# Editing a minibinder against a hotdog fold thioesterase

The target is a hotdog fold thioesterase from Micrococcales.

Target sequence: MNALPNSPASDATNFTYGGLIEKLGIEFSEISAERAVATMPVVGNTQPYGLLHGGASAALAESLGSMAANAYAPEGQAAAGVDLNITHLRPTFSGIVTGICTAVRLGKTMCVHTVEIFDANKKMVATARITNAIVNVPSRP

Starting binder sequence: REYTEEELREIANAALELLGLGNAEVKFINNSPRYPRVQFYLRLEPGSPKFVRVRIPKKAITAENIAAAIEAVQ

A model of the two together, with the target as the first chain:
């Protein structure tokens, strides 16, 4: 028996952020539809001159937007990434960067979030906008 | 009845105590008005990148129901 006749069942799943988030050292401290926060170390995520790789910043932004949009998505639906725009504003060489994701629009078919990434001195390293589509997923029997 | 986030966190911590998981942590709670269940993200092992996501119908939130859901995936 899967669910009670007049309510959705409780469930639990083992969850991981996936291999890329683990490889980059991303740690979330908040996840909600309206807001998500995560950190990422610079060490291990550098480009050839020793600066934080812009692609790592993009992955942090994408991860924040995706997690927030999936926290919003109703049962039977999920967020699918559509667009990421990121502007790199400041280099950083060491320490931890913090990404702060906030909702711009939580719509029936589309979510838009902004992400701002800061260094340890609270200077903005990058700014991003992430668009996710809210799509149906097949329910499991 | 509506629960505050603080109340939900207390209930989830009580569930972890029922399971003897004193080192476990309630990381995030998603109680969106658009969602029929409250989502609890629990880190059962300190320092692990892994979580258990527990979803409990808003009418059925108890420490016992949360604990039972956790046990079901162990």
């Amino acid at each position: 028996m899967n669910a009670l006749p007049n309510s959705p069942a409780s469930d639990a799943t083992n969850f991981t952020y996936g291999g890329l988030i683990e490889k980059l050292g991303i740690e979330f401290s908040e996840i909600s539809a309206e807001r998500a926060v995560a950190t990422m170390p610079v060490v291990g995520n550098t480009q050839p001159y020793g600066l934080l790789h812009g692609g790592a910043s993009a992955a942090l932004a994408e991860s924040l937007g995706s997690m927030a949009a999936n926290a919003y998505a109703p049962e039977g639906q999920a967020a699918a990434g559509v667009d990421l725009n990121i502007t790199h504003l400041r280099p950083t060489f060491s320490g931890i960067v913090t990404g702060i994701c906030t909702a711009v629009r939580l719509g029936k078919t589309m979510c838009v979030h902004t992400v701002e990434i800061f260094d340890a001195n609270k200077k903005m390293v990058a700014t991003a906008r992430i668009t996710n589509a809210i799509v149906n997923v097949p329910s499991r029997p | 009845r509506e629960y505050t986030e603080e109340e939900l966190r207390e209930i989830a911590n009580a569930a972890l105590e029922l399971l003897g998981l004193g080192n476990a942590e309630v990381k995030f709670i998603n109680n969106s008005p658009r969602y029929p269940r409250v989502q609890f993200y629990l880190r059962l092992e300190p320092g692990s990148p892994k979580f258990v996501r527990v979803r409990i119908p808003k009418k059925a939130i108890t420490a016992e129901n949360i604990a039972a859901a956790i046990e079901a995936v162990q």

Every structure and outcome here is a computed prediction, and none has been tested by experiment.

## Design 1: P57D

Binder P57, on strand 3, rests against target P8, A9 and S10. Variant P57D is predicted to behave much like the starting binder, which remains the incumbent, the best design so far.

The aspartate touches only target A9, but forms a backbone hydrogen bond with it, while binder I56 picks up target S10. Removing proline frees a backbone NH, and the new bond may roughly repay the lost ring contacts.

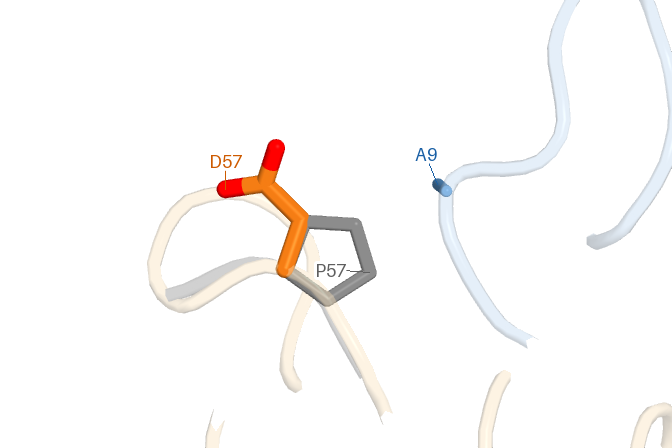
P57D beside target A9, with the old binder laid onto the new pose; the old side chain is gray, the new one orange and the target's residues blue. Throughout, dashed lines are the polar contacts of just the one model drawn; only those that persist from model to model count as bonds in the text.

## Design 2: F28L

Binder F28, on strand 1, lies across target F28, S29, E30 and I31. Computed binding for F28L is essentially unaltered, and the edit is not kept.

Leucine retains target S29 and I31, and contacts appear elsewhere, including a salt bridge from binder K27 to target E27. A smaller hydrophobic side chain seems adequate here.

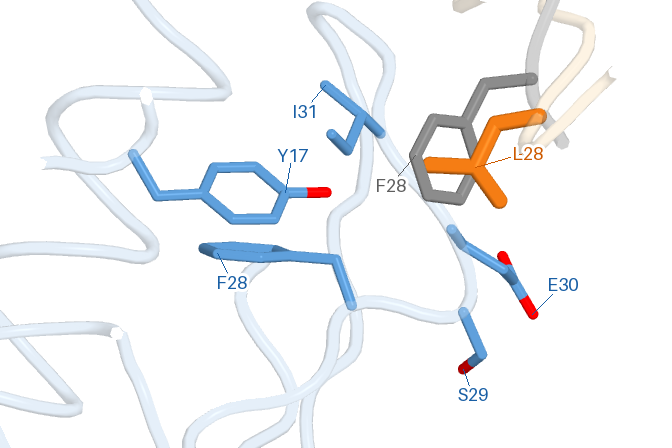
F28L with target Y17, F28, S29, E30 and I31.

## Design 3: V73S

Binder V73, on helix 2, sits against target A12. The V73S variant is modelled as about as good a binder as the incumbent, so valine stays.

Serine still touches target A12, and its backbone hydrogen-bonds to target N14. That bond needs no particular side chain, and valine's extra hydrophobic surface apparently matters little.

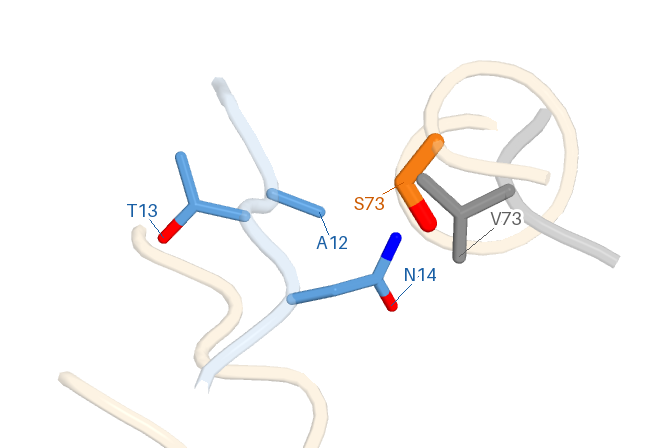
V73S with target A12, T13 and N14.

## Design 4: F51I and R53A

Both positions lie on binder strand 3. F51 pairs its backbone with target F15 and lays its ring against target F15 and Y17, while R53 pairs its backbone with target T13. For predicted binding, F51I with R53A is harmful, and both edits are dropped.

The binder cannot be placed reliably, so there are no new contacts to read. Isoleucine may fit the aromatic patch poorly, or alanine may weaken the strand, but the two effects cannot be separated.

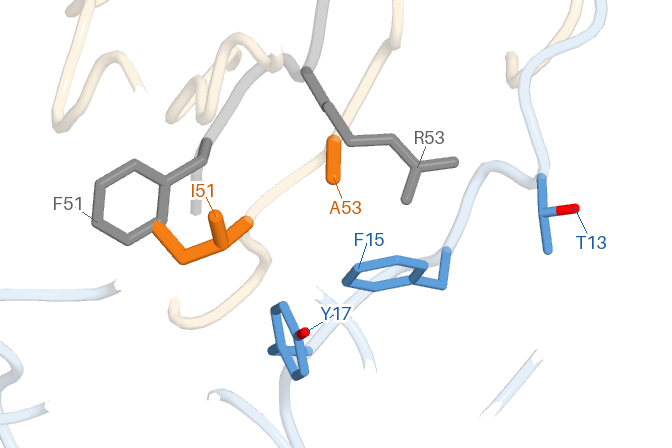
F51I and R53A with target T13, F15 and Y17.

## Design 5: Y35L

Binder Y35, in the loop between strands 1 and 2, leans on target P74. Variant Y35L behaves as an improved binder in the prediction and becomes the incumbent.

Leucine only grazes target A33, A71 and Y72. Elsewhere, binder R34 reaches target L106 and binder K50 reaches target T16, while contacts with target E22 and between binder P57 and target P8 lapse. Leucine's own contacts do not explain the gain; perhaps shedding the ring lets the loop settle differently.

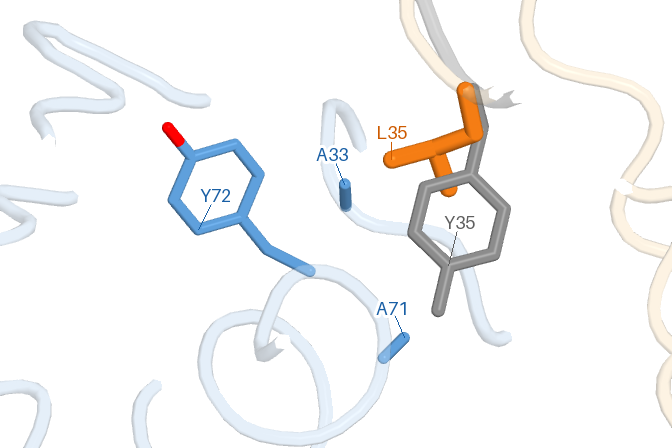
Y35L with target A33, A71 and Y72, the old binder laid onto the new pose.

## Design 6: S32Y

Binder S32, in the same loop, hydrogen-bonds to target E34. The computed result for S32Y is weaker binding, so serine stays.

Tyrosine lies against target A33, Y72 and L106, but the hydrogen bond is gone. Binder R34 also loses its packing against target L106, and binder Y41 loses target I31. The ring probably buys its surface at the cost of a useful polar bond and existing contacts.

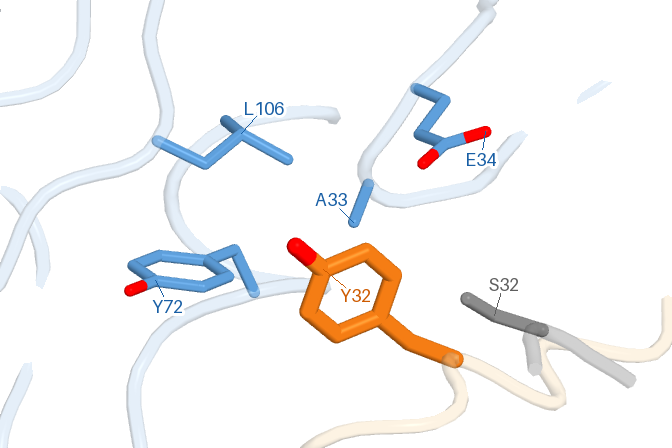
S32Y with target A33, E34, Y72 and L106.

## Design 7: N30S and V52T

Binder N30, on strand 1, touches target S32, and binder V52, on strand 3, merely skims target A12 through F15. The variant with N30S and V52T is predicted to be a better binder than the incumbent, and both edits are carried forward.

Binder S30 keeps the same contact, while T52 gains a hydrogen bond to target N14. Threonine preserves valine's strand-friendly branching and adds a hydroxyl, which is a plausible source of the gain, though this design does not isolate either edit.

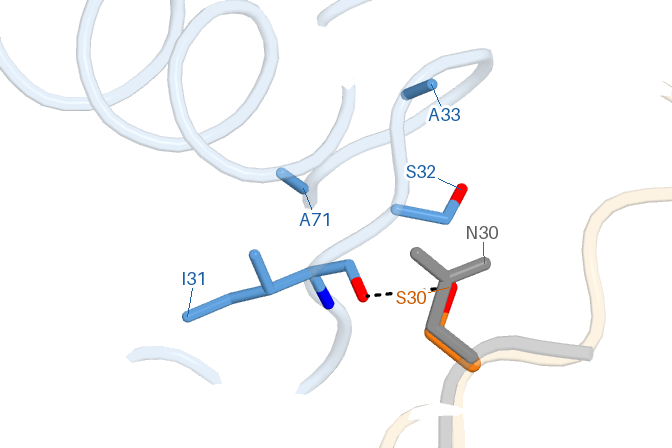
N30S with target I31, S32, A33 and A71.

## Design 8: S32D

This edit replaces the hydroxyl of binder S32, the loop's hydrogen-bond partner for target E34, with a carboxylate. For modelled binding, S32D is severely harmful, and it is discarded.

Aspartate hardly meets target A33 and E34. It normally cannot donate a side-chain hydrogen bond, and it brings negative charge toward a glutamate. Both replacements at this position lose the bond, and repulsion may explain why this one costs more.

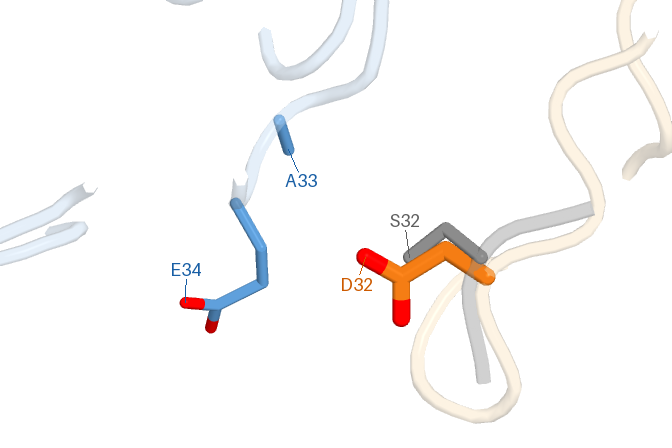
S32D with target A33 and E34.

## Design 9: F28W and R55Y

Binder F28 now contacts target F28, S29 and I31. Binder R55, on strand 3, holds target D11 through backbone pairing, packing and a salt bridge, and hydrogen-bonds to the backbone of target A73. The variant with F28W and R55Y is expected to behave as a compromised binder, and neither edit is kept.

Tryptophan trades target S29 for Y17. Tyrosine keeps the pairing and packing with target D11 but loses the salt bridge and the bond to target A73. Binder R37 loses its bridge to target D11 too. Leaving that acid without its partners is a likely cost, although tryptophan may contribute.

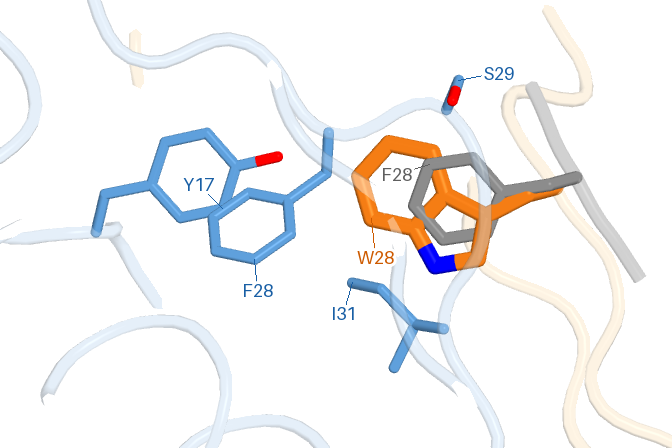
F28W with target Y17, F28, S29 and I31.

## Design 10: S30D

Binder S30, on strand 1, rests on target S32. Computed binding for S30D is about unchanged, and the incumbent stands.

Aspartate keeps that contact and hydrogen-bonds to the backbone of target A33, but sits near the like charge of target E34. Binder R55 also lets go of target A73. The gains and losses may simply cancel.

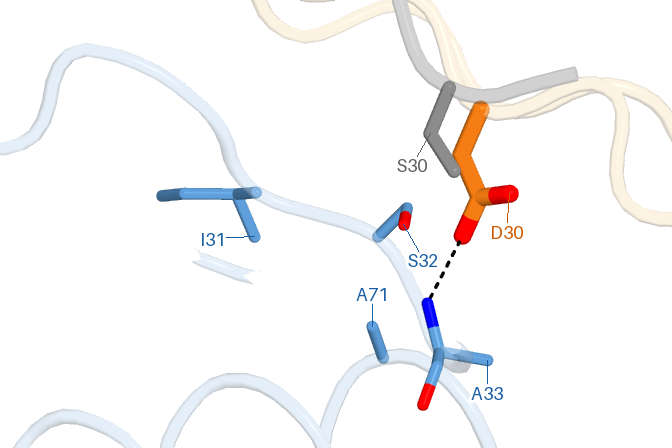
S30D with target I31, S32, A33 and A71.

## Design 11: R34E and Y41K

Binder R34, in the loop, lies against target L106 and hydrogen-bonds to its backbone. Binder Y41, on strand 2, covers target F15 and I31. The variant with R34E and Y41K is predicted to be a far worse binder than the incumbent and is rejected.

No trustworthy pose emerges. Glutamate cannot stand in for arginine as a hydrogen-bond donor, and lysine would bring charge to a hydrophobic patch, so either or both could be responsible.

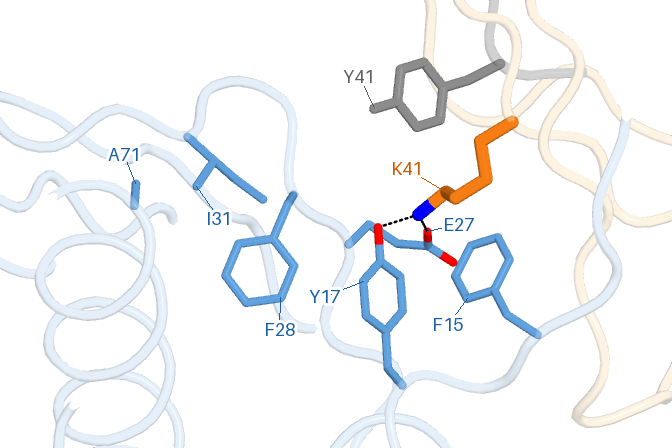
Y41K with target F15, Y17, E27, F28, I31 and A71.

## Design 12: P33K

Binder P33, in the loop, only brushes target E34. For predicted binding, P33K is inconsequential, and proline stays.

Lysine is similarly peripheral and forms no salt bridge with target E34. An opposite charge nearby seems to offer little unless it actually engages.

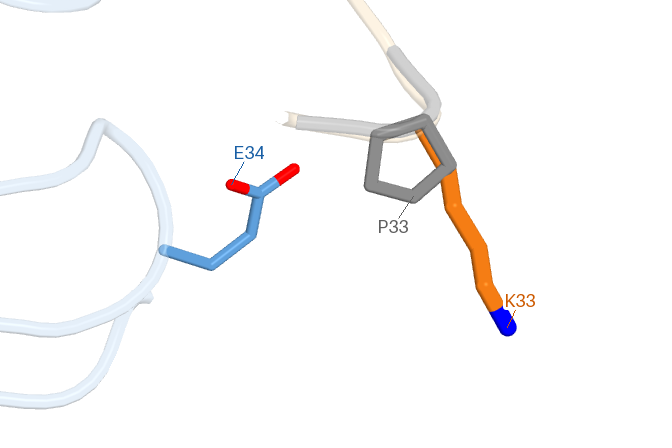
P33K with target E34.

## Design 13: R55K

Binder R55 pairs with, lies against and salt-bridges target D11, and also reaches the backbone of target A73. Variant R55K behaves as a compromised binder in the prediction, so arginine is retained.

Lysine preserves only the backbone pairing. Positive charge alone appears insufficient: arginine's longer reach and broad guanidinium group probably let it serve both target residues at once. Tyrosine at this position likewise lacks both polar side-chain contacts.

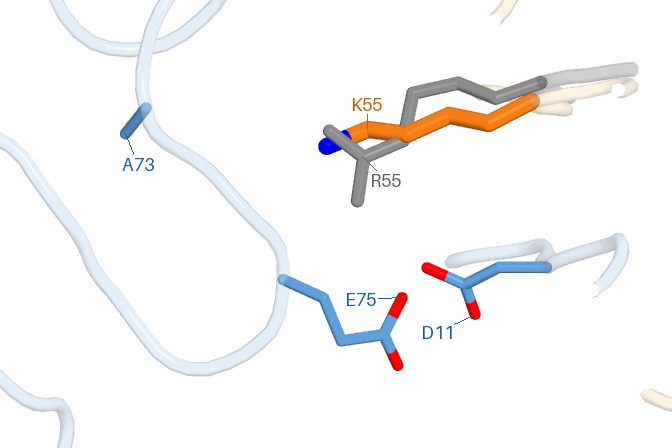
R55K with target D11, A73 and E75.

## Design 14: P57R

In the incumbent, binder P57 sits against target A9 and S10. The computed result for P57R is weaker binding, and the edit is dropped.

Like aspartate earlier, arginine touches target A9 and pairs with its backbone, while binder I56 takes up target S10. This time, however, binder R37 loses its hydrogen bond to target A9. A bulky cation may disturb that arginine, although the two replacements are made on different incumbents.

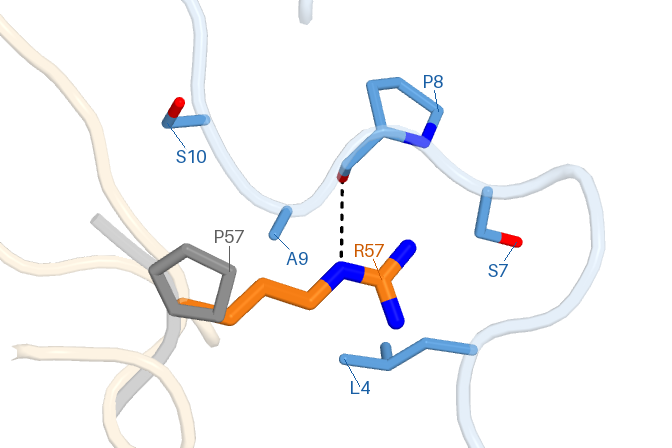
P57R with target L4, S7, P8, A9 and S10.

## Design 15: T52I

Binder T52 hydrogen-bonds to target N14 from strand 3. The T52I variant is modelled as a worse binder than the incumbent, so threonine stays.

Isoleucine makes only glancing contact with target A12 through F15, just as valine does. All three side chains are beta-branched, which points to the hydroxyl as the useful feature and supports a role for V52T in the earlier paired gain.

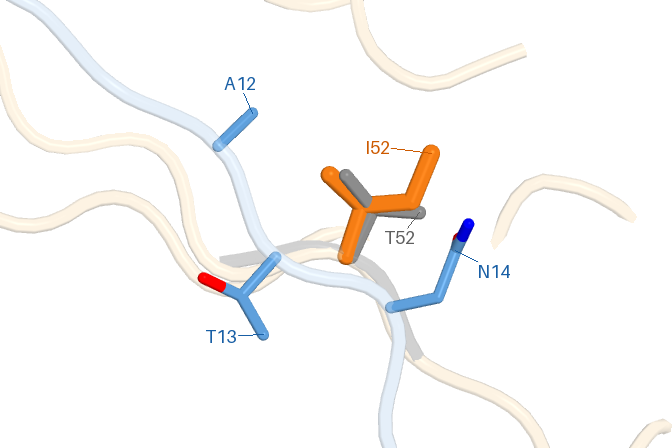
T52I with target A12, T13 and N14.

## Design 16: F51M

Binder F51 pairs its backbone with target F15 and presses against target F15 and Y17. For predicted binding, F51M is beneficial, and this design becomes the incumbent.

Methionine keeps the same contacts, while binder R53 comes away from target F15. The contacts therefore do not explain the gain. A flexible, unbranched side chain may fit the aromatic rings more comfortably.

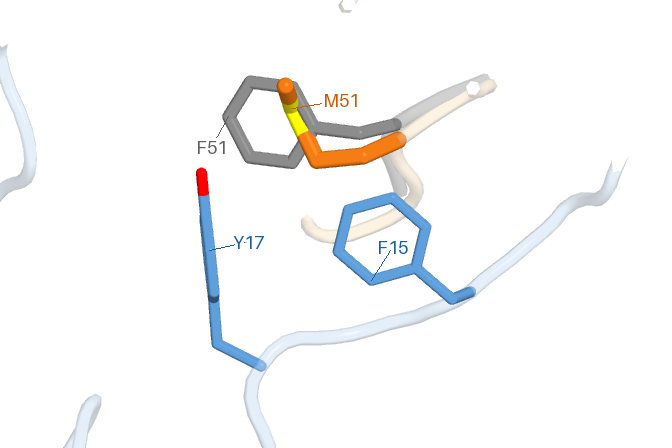
F51M with target F15 and Y17.

## Design 17: F28D

Binder F28 covers target F28, S29 and I31 from strand 1. Variant F28D is predicted to behave as a compromised binder and is not kept.

Aspartate touches target E30 and hydrogen-bonds to the backbone of target I31, but gives up the ring's packing. Binder R34 also loses its bond to target L106. Since leucine is tolerated here, the likely problem is lost hydrophobic cover, perhaps compounded by an acid beside target E30.

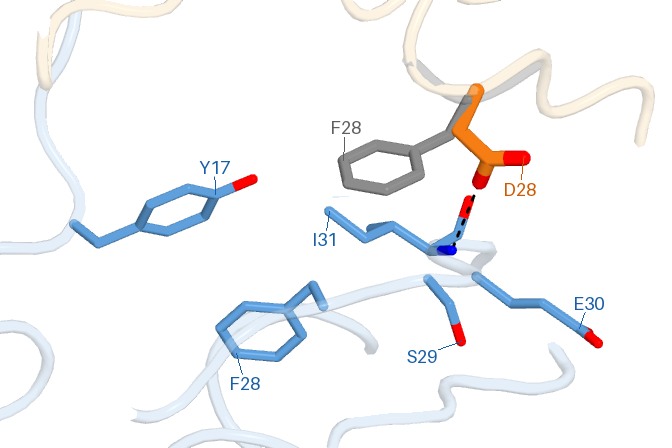
F28D with target Y17, F28, S29, E30 and I31.

## The final design: N30S, Y35L, F51M and V52T

Design 16 is the best overall. It is predicted to bind far better than the starting binder, and its interface is modelled with confidence.

Final binder sequence: REYTEEELREIANAALELLGLGNAEVKFISNSPRLPRVQFYLRLEPGSPKMTRVRIPKKAITAENIAAAIEAVQ

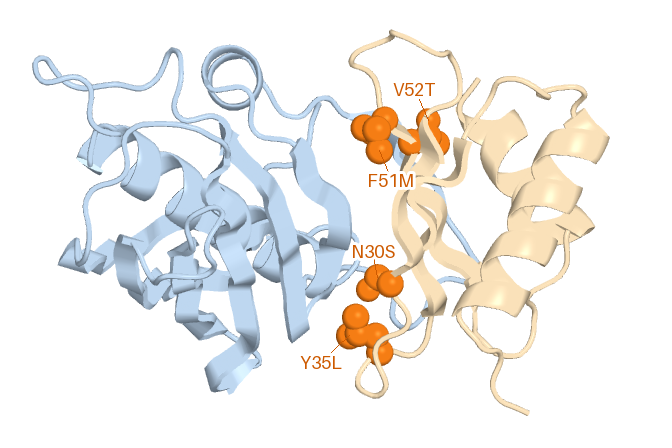
The whole final complex, with the target pale blue, the binder pale orange and the side chains that differ from the start as orange spheres.

## What this target wants from a binder

The predictions favor a binder strand paired with the target's N-terminal strand, with the backbones of binder positions 51, 53 and 55 meeting target F15, T13 and D11. Along it, they prefer methionine at 51 against target F15 and Y17, threonine at 52 for target N14, and arginine at 55 for target D11 and A73. Binder R37 adds salt bridges to target D11 and E75, though no edit tests it.

Beside that strand, the models favor a hydrophobic residue at binder 28, either phenylalanine or leucine. In the binder's loop, they favor serine at 32 to bond with target E34, and leucine over tyrosine at 35. Binder R34, Y41 and R53 look worth keeping, but each is changed only as part of a pair. Binder positions 30, 33 and 73 tolerate the edits tried.

The predictions argue against an acid at binder 28 and especially at 32, a bulky ring at 32, a purely hydrophobic side chain at 52, lysine at 55 and arginine at 57.